Nanobody edits against a Micrococcaceae plasmid maintenance system killer protein

Target sequence: MKVYSTNKKLAKAAASAAEAKKLYGADVGKALGLRIKQLHSARMISDLTGSTGKWAPKKHNLKGMYAAHVTPNYRLLVEFNDDETVANLIDIVDYH

Starting nanobody: EVQLVESGGGLVQAGGSLRLSCVASGITLSNNLLAWYRQPPGNERDWVATIVGRWTNYADSVKGRFTVSRDNAKNTLYLQMNSLEPEDTATYYCWDDNRKIWGQGTLVTVSS

Computed backbone of the complex, before any changes:
Amino acid sequence: MKVYSTNKKLAKAAASAAEAKKLYGADVGKALGLRIKQLHSARMISDLTGSTGKWAPKKHNLKGMYAAHVTPNYRLLVEFNDDETVANLIDIVDYH
Amino acid sequence: EVQLVESGGGLVQAGGSLRLSCVASGITLSNNLLAWYRQPPGNERDWVATIVGRWTNYADSVKGRFTVSRDNAKNTLYLQMNSLEPEDTATYYCWDDNRKIWGQGTLVTVSS
């Protein structure tokens, strides 16, 4: 899929592993890099939900948003277009 | 103890405006995934709006009329409701998805 972000910090981190480490630290930045590689390789959402990262839809609350694990407490929130060809990185949130 | 407390509900005429507040205690709302829901009388809770970071999204029925916002300094989530219609009559709830908690609700009644 094509990957972009309306979040400037995430857009920088998505473009460079060095920026990801600088902005989010070694552990979160490395895990974020793995999720972004999955997004680039995916042809559809089912490629993600059938792979590592525990990709799941946000039930009960949000239409069209998915969450992936980046560390035990942090989640990457992503929205997809209807065609499943574009992924927008929304935010990284702390789920303590 | 952890709580979300909604306020700002009441009786308003159609075409009017209300601002709902959701004040958190025992948790910090900053950087959380936050949402507003509403439950019309005799119906299920329906999603209204979501905010995470600067990203917002709305149910089609409220798009252009409602605005969700957050004040991190006040630890408060807001819902600005304009151009209210009788169909907006419901109990409004805030939701923190990170903590999986609901507020107690605030009743909004829109008269024709």

The site combined strand residues of the target, including Met65, Leu77, Glu79 and Ile90, with its loops at Lys58 to Lys63 and Tyr95 to His96. Numbering runs sequentially along each chain and follows no antibody scheme. All structures and binding outcomes here were computed, and none came from an assay.

Round 1 combined p.Val52Asn, p.Gly53Phe, p.Trp55Leu and p.Arg99Leu. Val52 had rested on target Leu77, and Trp55 had covered Met65, Ile90 and Glu79, hydrogen bonding to the last. Gly53 and Arg99 had only grazed target Asp91 and His96. Modelling suggested that the edits hindered recognition. The variant could not be placed reliably, perhaps because CDR2 had lost nonpolar surface and a hydrogen bond donor.

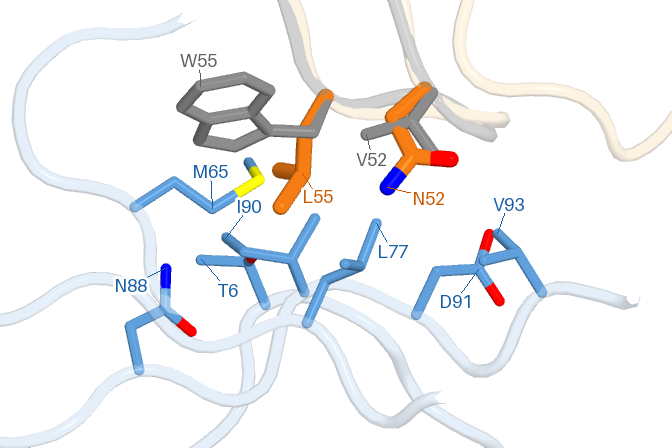
Edits p.Trp55Leu and p.Val52Asn laid onto the earlier pose near target Met65, Leu77 and Ile90, with old side chains gray, new ones orange and target residues blue. Dashes in these pictures mark polar contacts in a single prediction; the text counts only contacts that most of the models share.

Round 2 tried p.Asn31Met and p.Asn57Tyr, whose asparagines had brushed target Val93 and Lys63. The pair weakened predicted affinity. No dependable pose emerged, and such faint original contacts did not explain the loss.

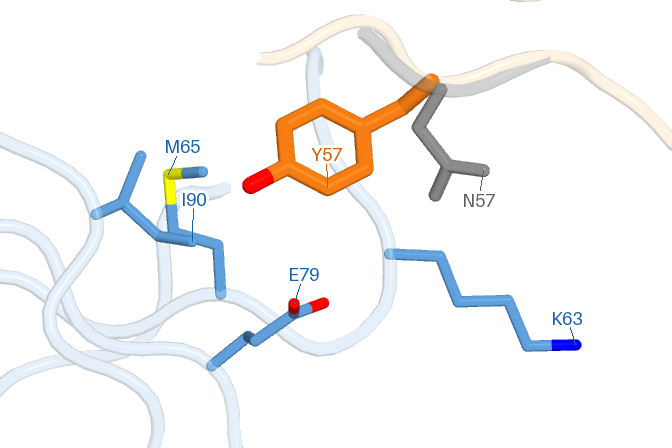
Edit p.Asn57Tyr laid onto the earlier pose near target Lys63, Met65 and Glu79.

Round 3 paired p.Asn31Met, again beside target Val93, with p.Asp97Met. Asp97 in CDR3 had formed a salt bridge with target Lys58 and lain against Tyr95, hydrogen bonding to it. Computed affinity diminished versus the best design so far, and the pose was uncertain. Methionine cannot replace a carboxylate's charge, although the edit at 31 may also have contributed.

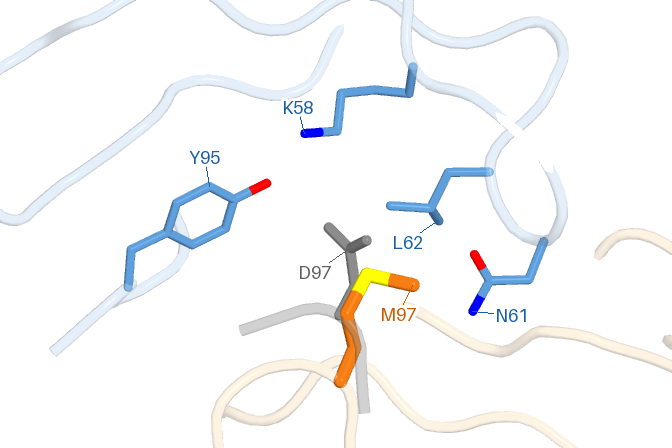
Edit p.Asp97Met near target Lys58 and Tyr95.

Round 4 made p.Asn57Arg and p.Lys100Asp. Asn57 had scarcely reached target Lys63, while Lys100 had sat near the like charge of target Lys58. Binding was expected to increase, and both edits were kept. Arg57 formed a salt bridge with target Glu79 and Asp100 another with Lys59, though framework Trp47 left target Asn61. Better charge matching probably outweighed that loss.

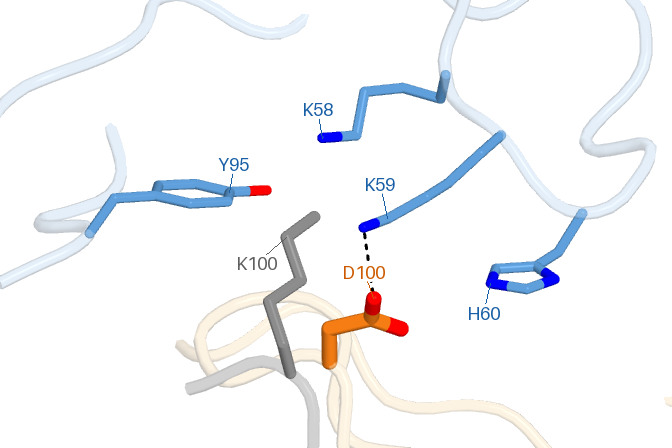
Edit p.Lys100Asp near target Lys58, Lys59 and His60.

Round 5 tested p.Leu33Thr and p.Asn98Thr. Leu33 in CDR1 had leaned on target Leu62 and Met65, and Asn98 had touched Tyr95 and hydrogen bonded to the Asp94 backbone. Predicted binding was tentatively reduced, and no trustworthy pose was found. The short, branched threonines may have failed to reach those partners.

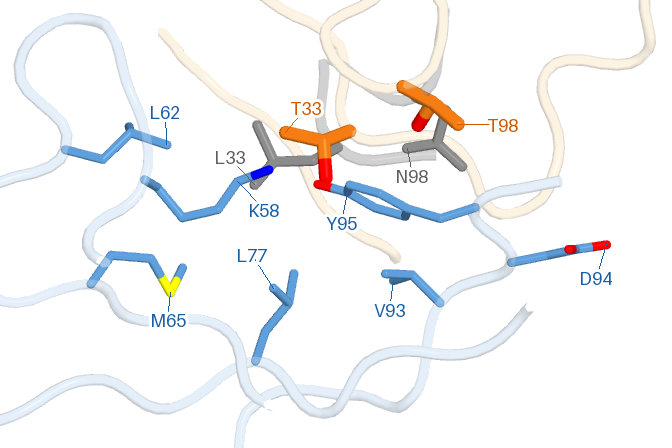
Edits p.Leu33Thr and p.Asn98Thr near target Leu62, Met65, Asp94 and Tyr95.

Round 6 introduced p.Ser30Arg and p.Asp100Phe. Ser30 had lacked a lasting contact, and Asp100 had paired with target Lys59. The modelled interface was plausibly more stable, and both edits went forward. Phe100 settled against target Tyr95 and binder Val52 gained contact with Asp91, while Arg30 found no regular partner. Aromatic packing may have compensated for the lost salt bridge.

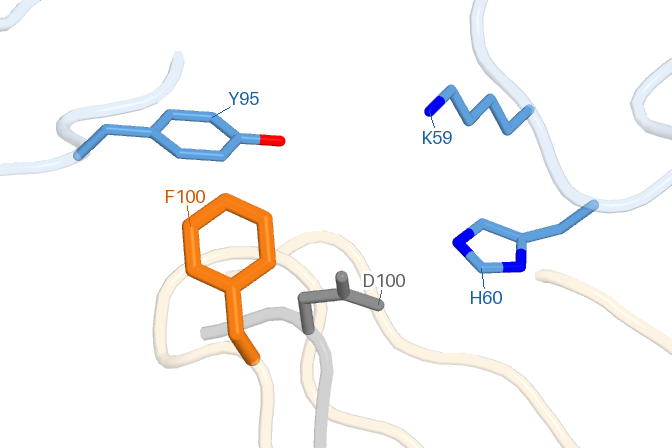
Edit p.Asp100Phe near target Lys59, His60 and Tyr95.

Round 7 made p.Asn98Gln alone, replacing the residue that met target Tyr95 and the Asp94 backbone. The model suggested enhanced recognition, and the edit was retained. Gln98 stayed against Tyr95 without the backbone hydrogen bond, so the contacts left the gain unexplained.

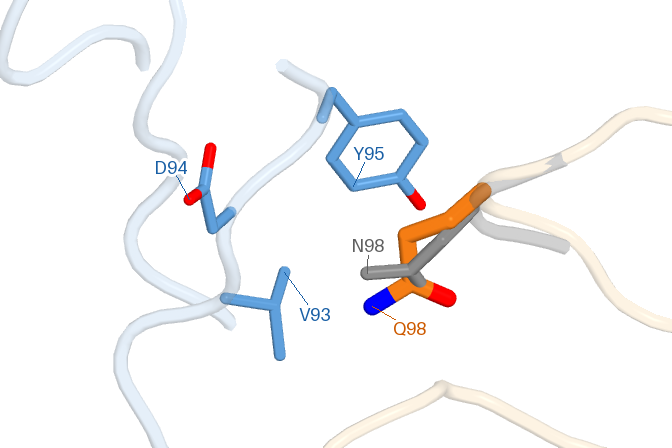
Edit p.Asn98Gln near target Val93, Asp94 and Tyr95.

Round 8 combined p.Leu33Gly and p.Thr50Ala, at residues that had contacted target Met65 and Leu62, respectively. Predicted affinity weakened greatly, and the binding geometry was unresolved. Trimming both side chains probably left this hydrophobic patch poorly covered.

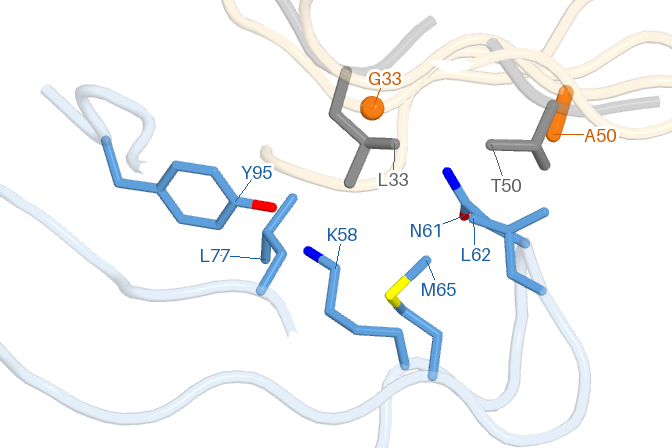
Edits p.Leu33Gly and p.Thr50Ala near target Leu62, Met65 and Leu77.

Round 9 tried p.Trp55Tyr and p.Arg57Asn. Trp55 had covered target Met65, Glu79 and Ile90, and both residues had bonded to Glu79. Computed affinity stayed about level, and the best design so far was unchanged. Tyr55 reproduced the tryptophan's contacts, hydrogen bond included, while Asn57 only skimmed Glu79. Either the salt bridge mattered little here or tyrosine offset its loss.

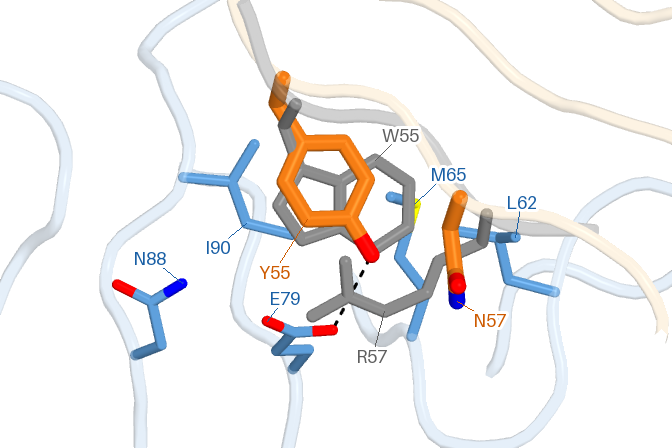
Edits p.Trp55Tyr and p.Arg57Asn near target Met65, Glu79 and Ile90.

Round 10 brought together p.Arg54Ala, p.Trp55Tyr, p.Arg57Lys and p.Phe100Asp. Trp55 and Arg57 had converged on target Glu79, with Trp55 also covering Met65 and Ile90. Arg54 had no persistent contact, nor by then did Phe100. Binding was expected to rise over the best design so far, and all four edits were carried forward.

Tyr55 hydrogen bonded to target Glu79 and touched Ile90, Lys57 lay along Glu79 in a salt bridge, and Ala54 stayed unengaged. Asp100 paired with target Lys59 and hydrogen bonded to His60. Elsewhere, binder Leu33 moved from Met65 to Leu77, Gln98 bonded to the Asp94 backbone and Trp102 reached His60, while the Trp47 contact with Asn61 and the Val52 contact with Asp91 lapsed. The richer polar network may explain the gain, but no single edit could be credited.

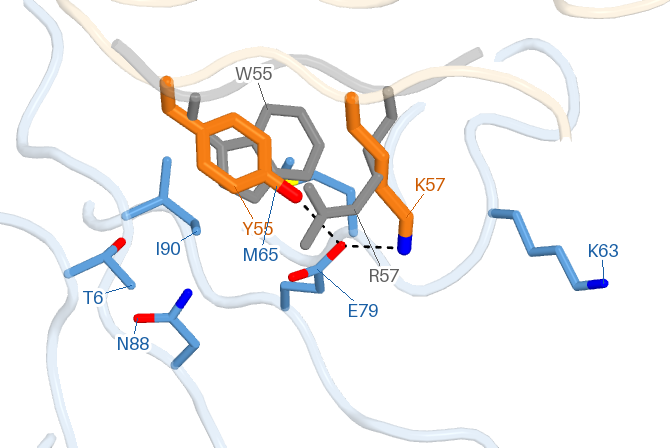
Edits p.Trp55Tyr and p.Arg57Lys near target Met65, Glu79 and Ile90.

Round 11 tested p.Ala35Tyr and p.Lys57Asn. Ala35 had lightly met target Leu62, and Lys57 had held Glu79. Predicted binding was tentatively much reduced. Asn57 hardly reached Glu79, and Tyr35 pressed on target His60, which lost its contacts with binder Asp100 and Trp102. Binder Gln98 traded its Asp94 bond for contact with Tyr95, and binder Trp95 reached Lys59. Since Asn57 had been tolerated in round 9, crowding by Tyr35 may have been the larger problem.

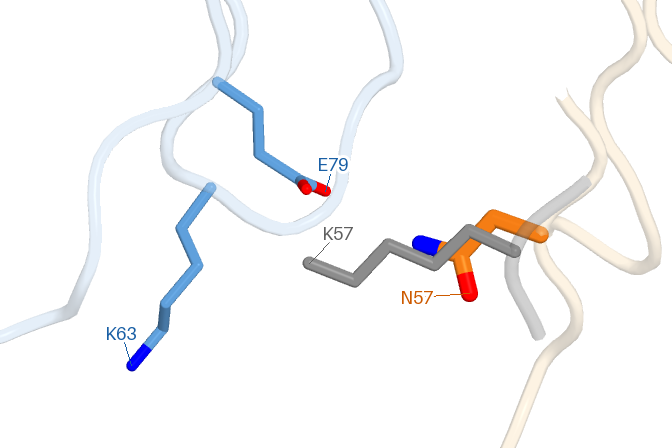
Edit p.Lys57Asn near target Lys63 and Glu79.

Round 12 combined p.Leu33Ile, p.Gly53His, p.Tyr55Phe and p.Trp95Leu. Leu33 had touched target Leu77, Gly53 had grazed Asp91, Tyr55 had met Glu79 and Ile90, and binder Trp95 had rested on His60 and Leu62. The modelled interface was plausibly far less stable. Ile33 added target Val93 and Tyr95, His53 remained marginal, and Phe55 covered Met65, Glu79 and Ile90 without a hydrogen bond. Leu95 kept only His60, and binder Asp97 let go of target Tyr95. These losses apparently outweighed new contacts, which also came from binder Val52, Lys57 and Gln98.

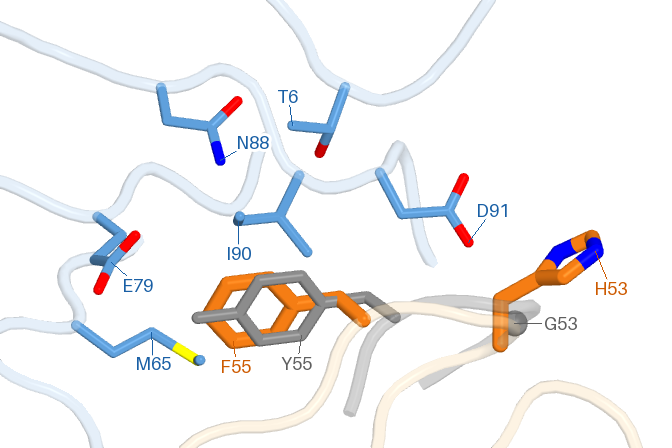
Edits p.Tyr55Phe and p.Gly53His near target Met65, Glu79, Ile90 and Asp91.

Round 13 made only p.Trp95Lys, at the CDR3 residue lying against target His60 and Leu62. The model suggested that it severely hindered recognition. Lys95 found no stable partner, and binder Asp100 lost its salt bridge to Lys59. Packing by binder Lys57 and Asp97 also loosened, although Trp47 and Gln98 gained contacts. Lysine probably removed a needed ring surface while bringing positive charge toward an already basic loop.

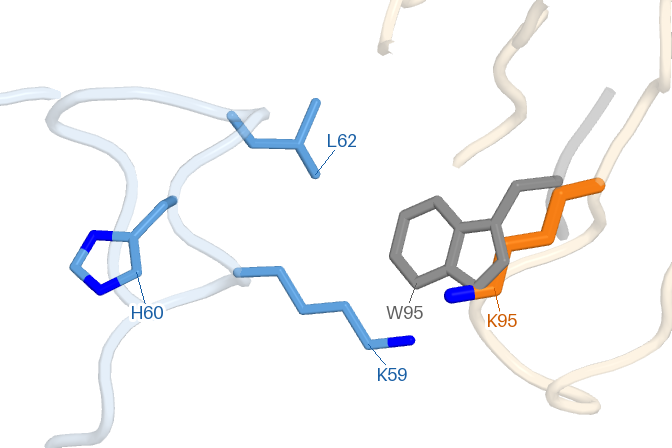
Edit p.Trp95Lys near target Lys59, His60 and Leu62.

Round 14 tried p.Tyr55Asp and p.Asp97Tyr. Tyr55 had engaged target Glu79 and Ile90, and Asp97 had engaged Lys58 and Tyr95. Predicted affinity weakened sharply, with no credible pose. Asp55 would likely repel Glu79, and Tyr97 could not supply the salt bridge to Lys58.

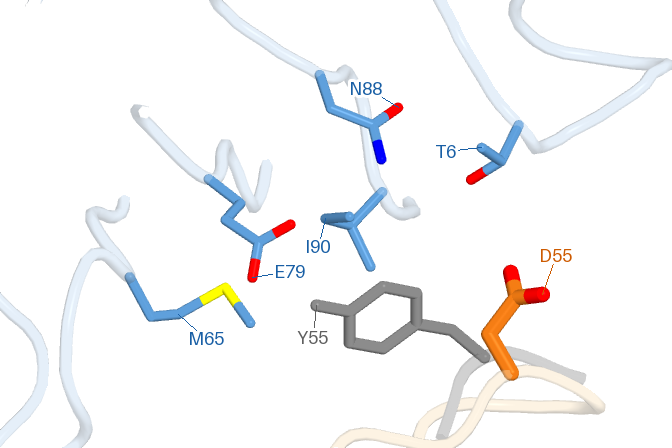
Edit p.Tyr55Asp laid onto the earlier pose near target Met65, Glu79 and Ile90.

Round 15 paired p.Thr50Phe with p.Val52Ser. Thr50 had only brushed target Leu62 in this design, and Val52 had sat on Leu77. Computed affinity fell below the best design so far. Phe50 covered target Leu62 and Met65, Ser52 hydrogen bonded to Asp91, and Tyr55 reached Thr6, but binder Asp97 no longer lay against Tyr95. The additions may not have repaid that loss and the missing valine over Leu77.

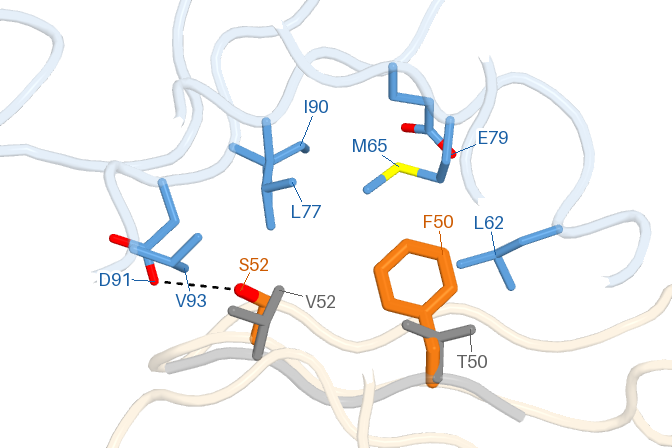
Edits p.Val52Ser and p.Thr50Phe near target Leu62, Met65, Leu77 and Asp91.

Round 16 combined p.Trp95Lys and p.Gln98Ile. Binder Trp95 had contacted target His60 and Leu62, and Gln98 had bonded to the Asp94 backbone. Binding was expected to decrease greatly, and the pose could not be settled. Isoleucine's side chain cannot hydrogen bond, but Lys95 alone had caused a large predicted loss, so the share due to Ile98 remained unknown.

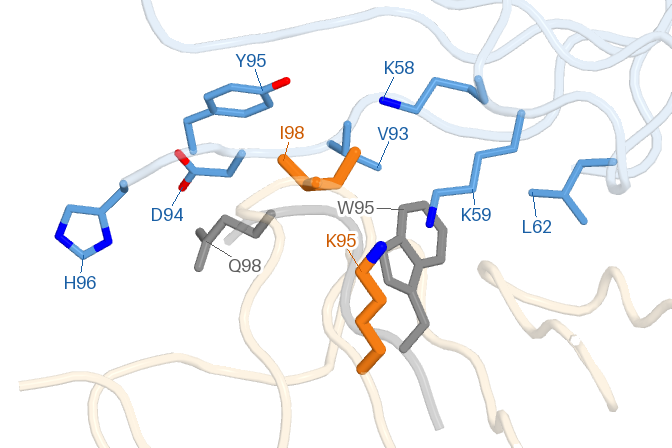
Edits p.Gln98Ile and p.Trp95Lys near target Lys59, Leu62, Asp94 and Tyr95.

The best design overall came from round 10, with a confidently modelled interface and predicted binding far better than at the start. Its net edits were p.Ser30Arg, p.Arg54Ala, p.Trp55Tyr, p.Asn57Lys, p.Asn98Gln and p.Lys100Asp.

Final nanobody: EVQLVESGGGLVQAGGSLRLSCVASGITLRNNLLAWYRQPPGNERDWVATIVGAYTKYADSVKGRFTVSRDNAKNTLYLQMNSLEPEDTATYYCWDDQRDIWGQGTLVTVSS

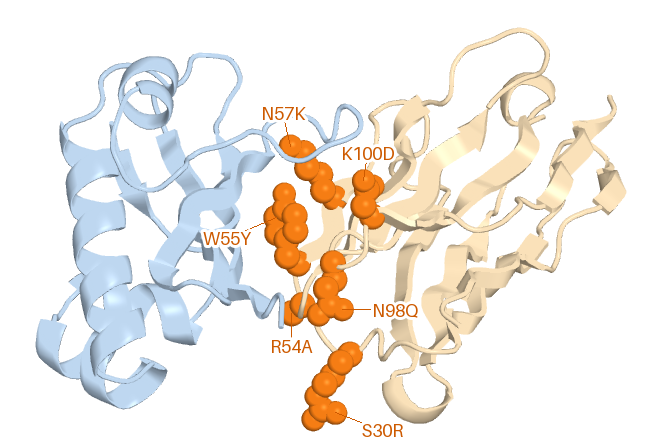
The final complex, with the target pale blue, the binder pale orange and side chains that differ from the start as orange spheres.

The predictions favored a binder that covered the target's hydrophobic residues and matched the charges around them. Binder Trp95 against target His60 and Leu62 had the most direct support, with framework Tyr37 and Trp102 also meeting His60. Nonpolar Leu33 and Val52 suited target Leu77. Target Glu79 was best served by an aromatic hydrogen bond donor at binder position 55, tyrosine or tryptophan, with lysine or arginine at 57, though that charge was not always needed. Aspartates at binder positions 97 and 100 complemented target Lys58 and Lys59, although Phe100 also appeared in an improved design. Glutamine was preferred to asparagine at 98, beside target Asp94 and Tyr95.

The clearest thing to avoid was lysine at binder position 95. On the weaker evidence of combined edits, the predictions also disfavored small or polar residues at 33 and 52, a bulky one at 35, loss of the donor at 55, and loss of the acid at 97.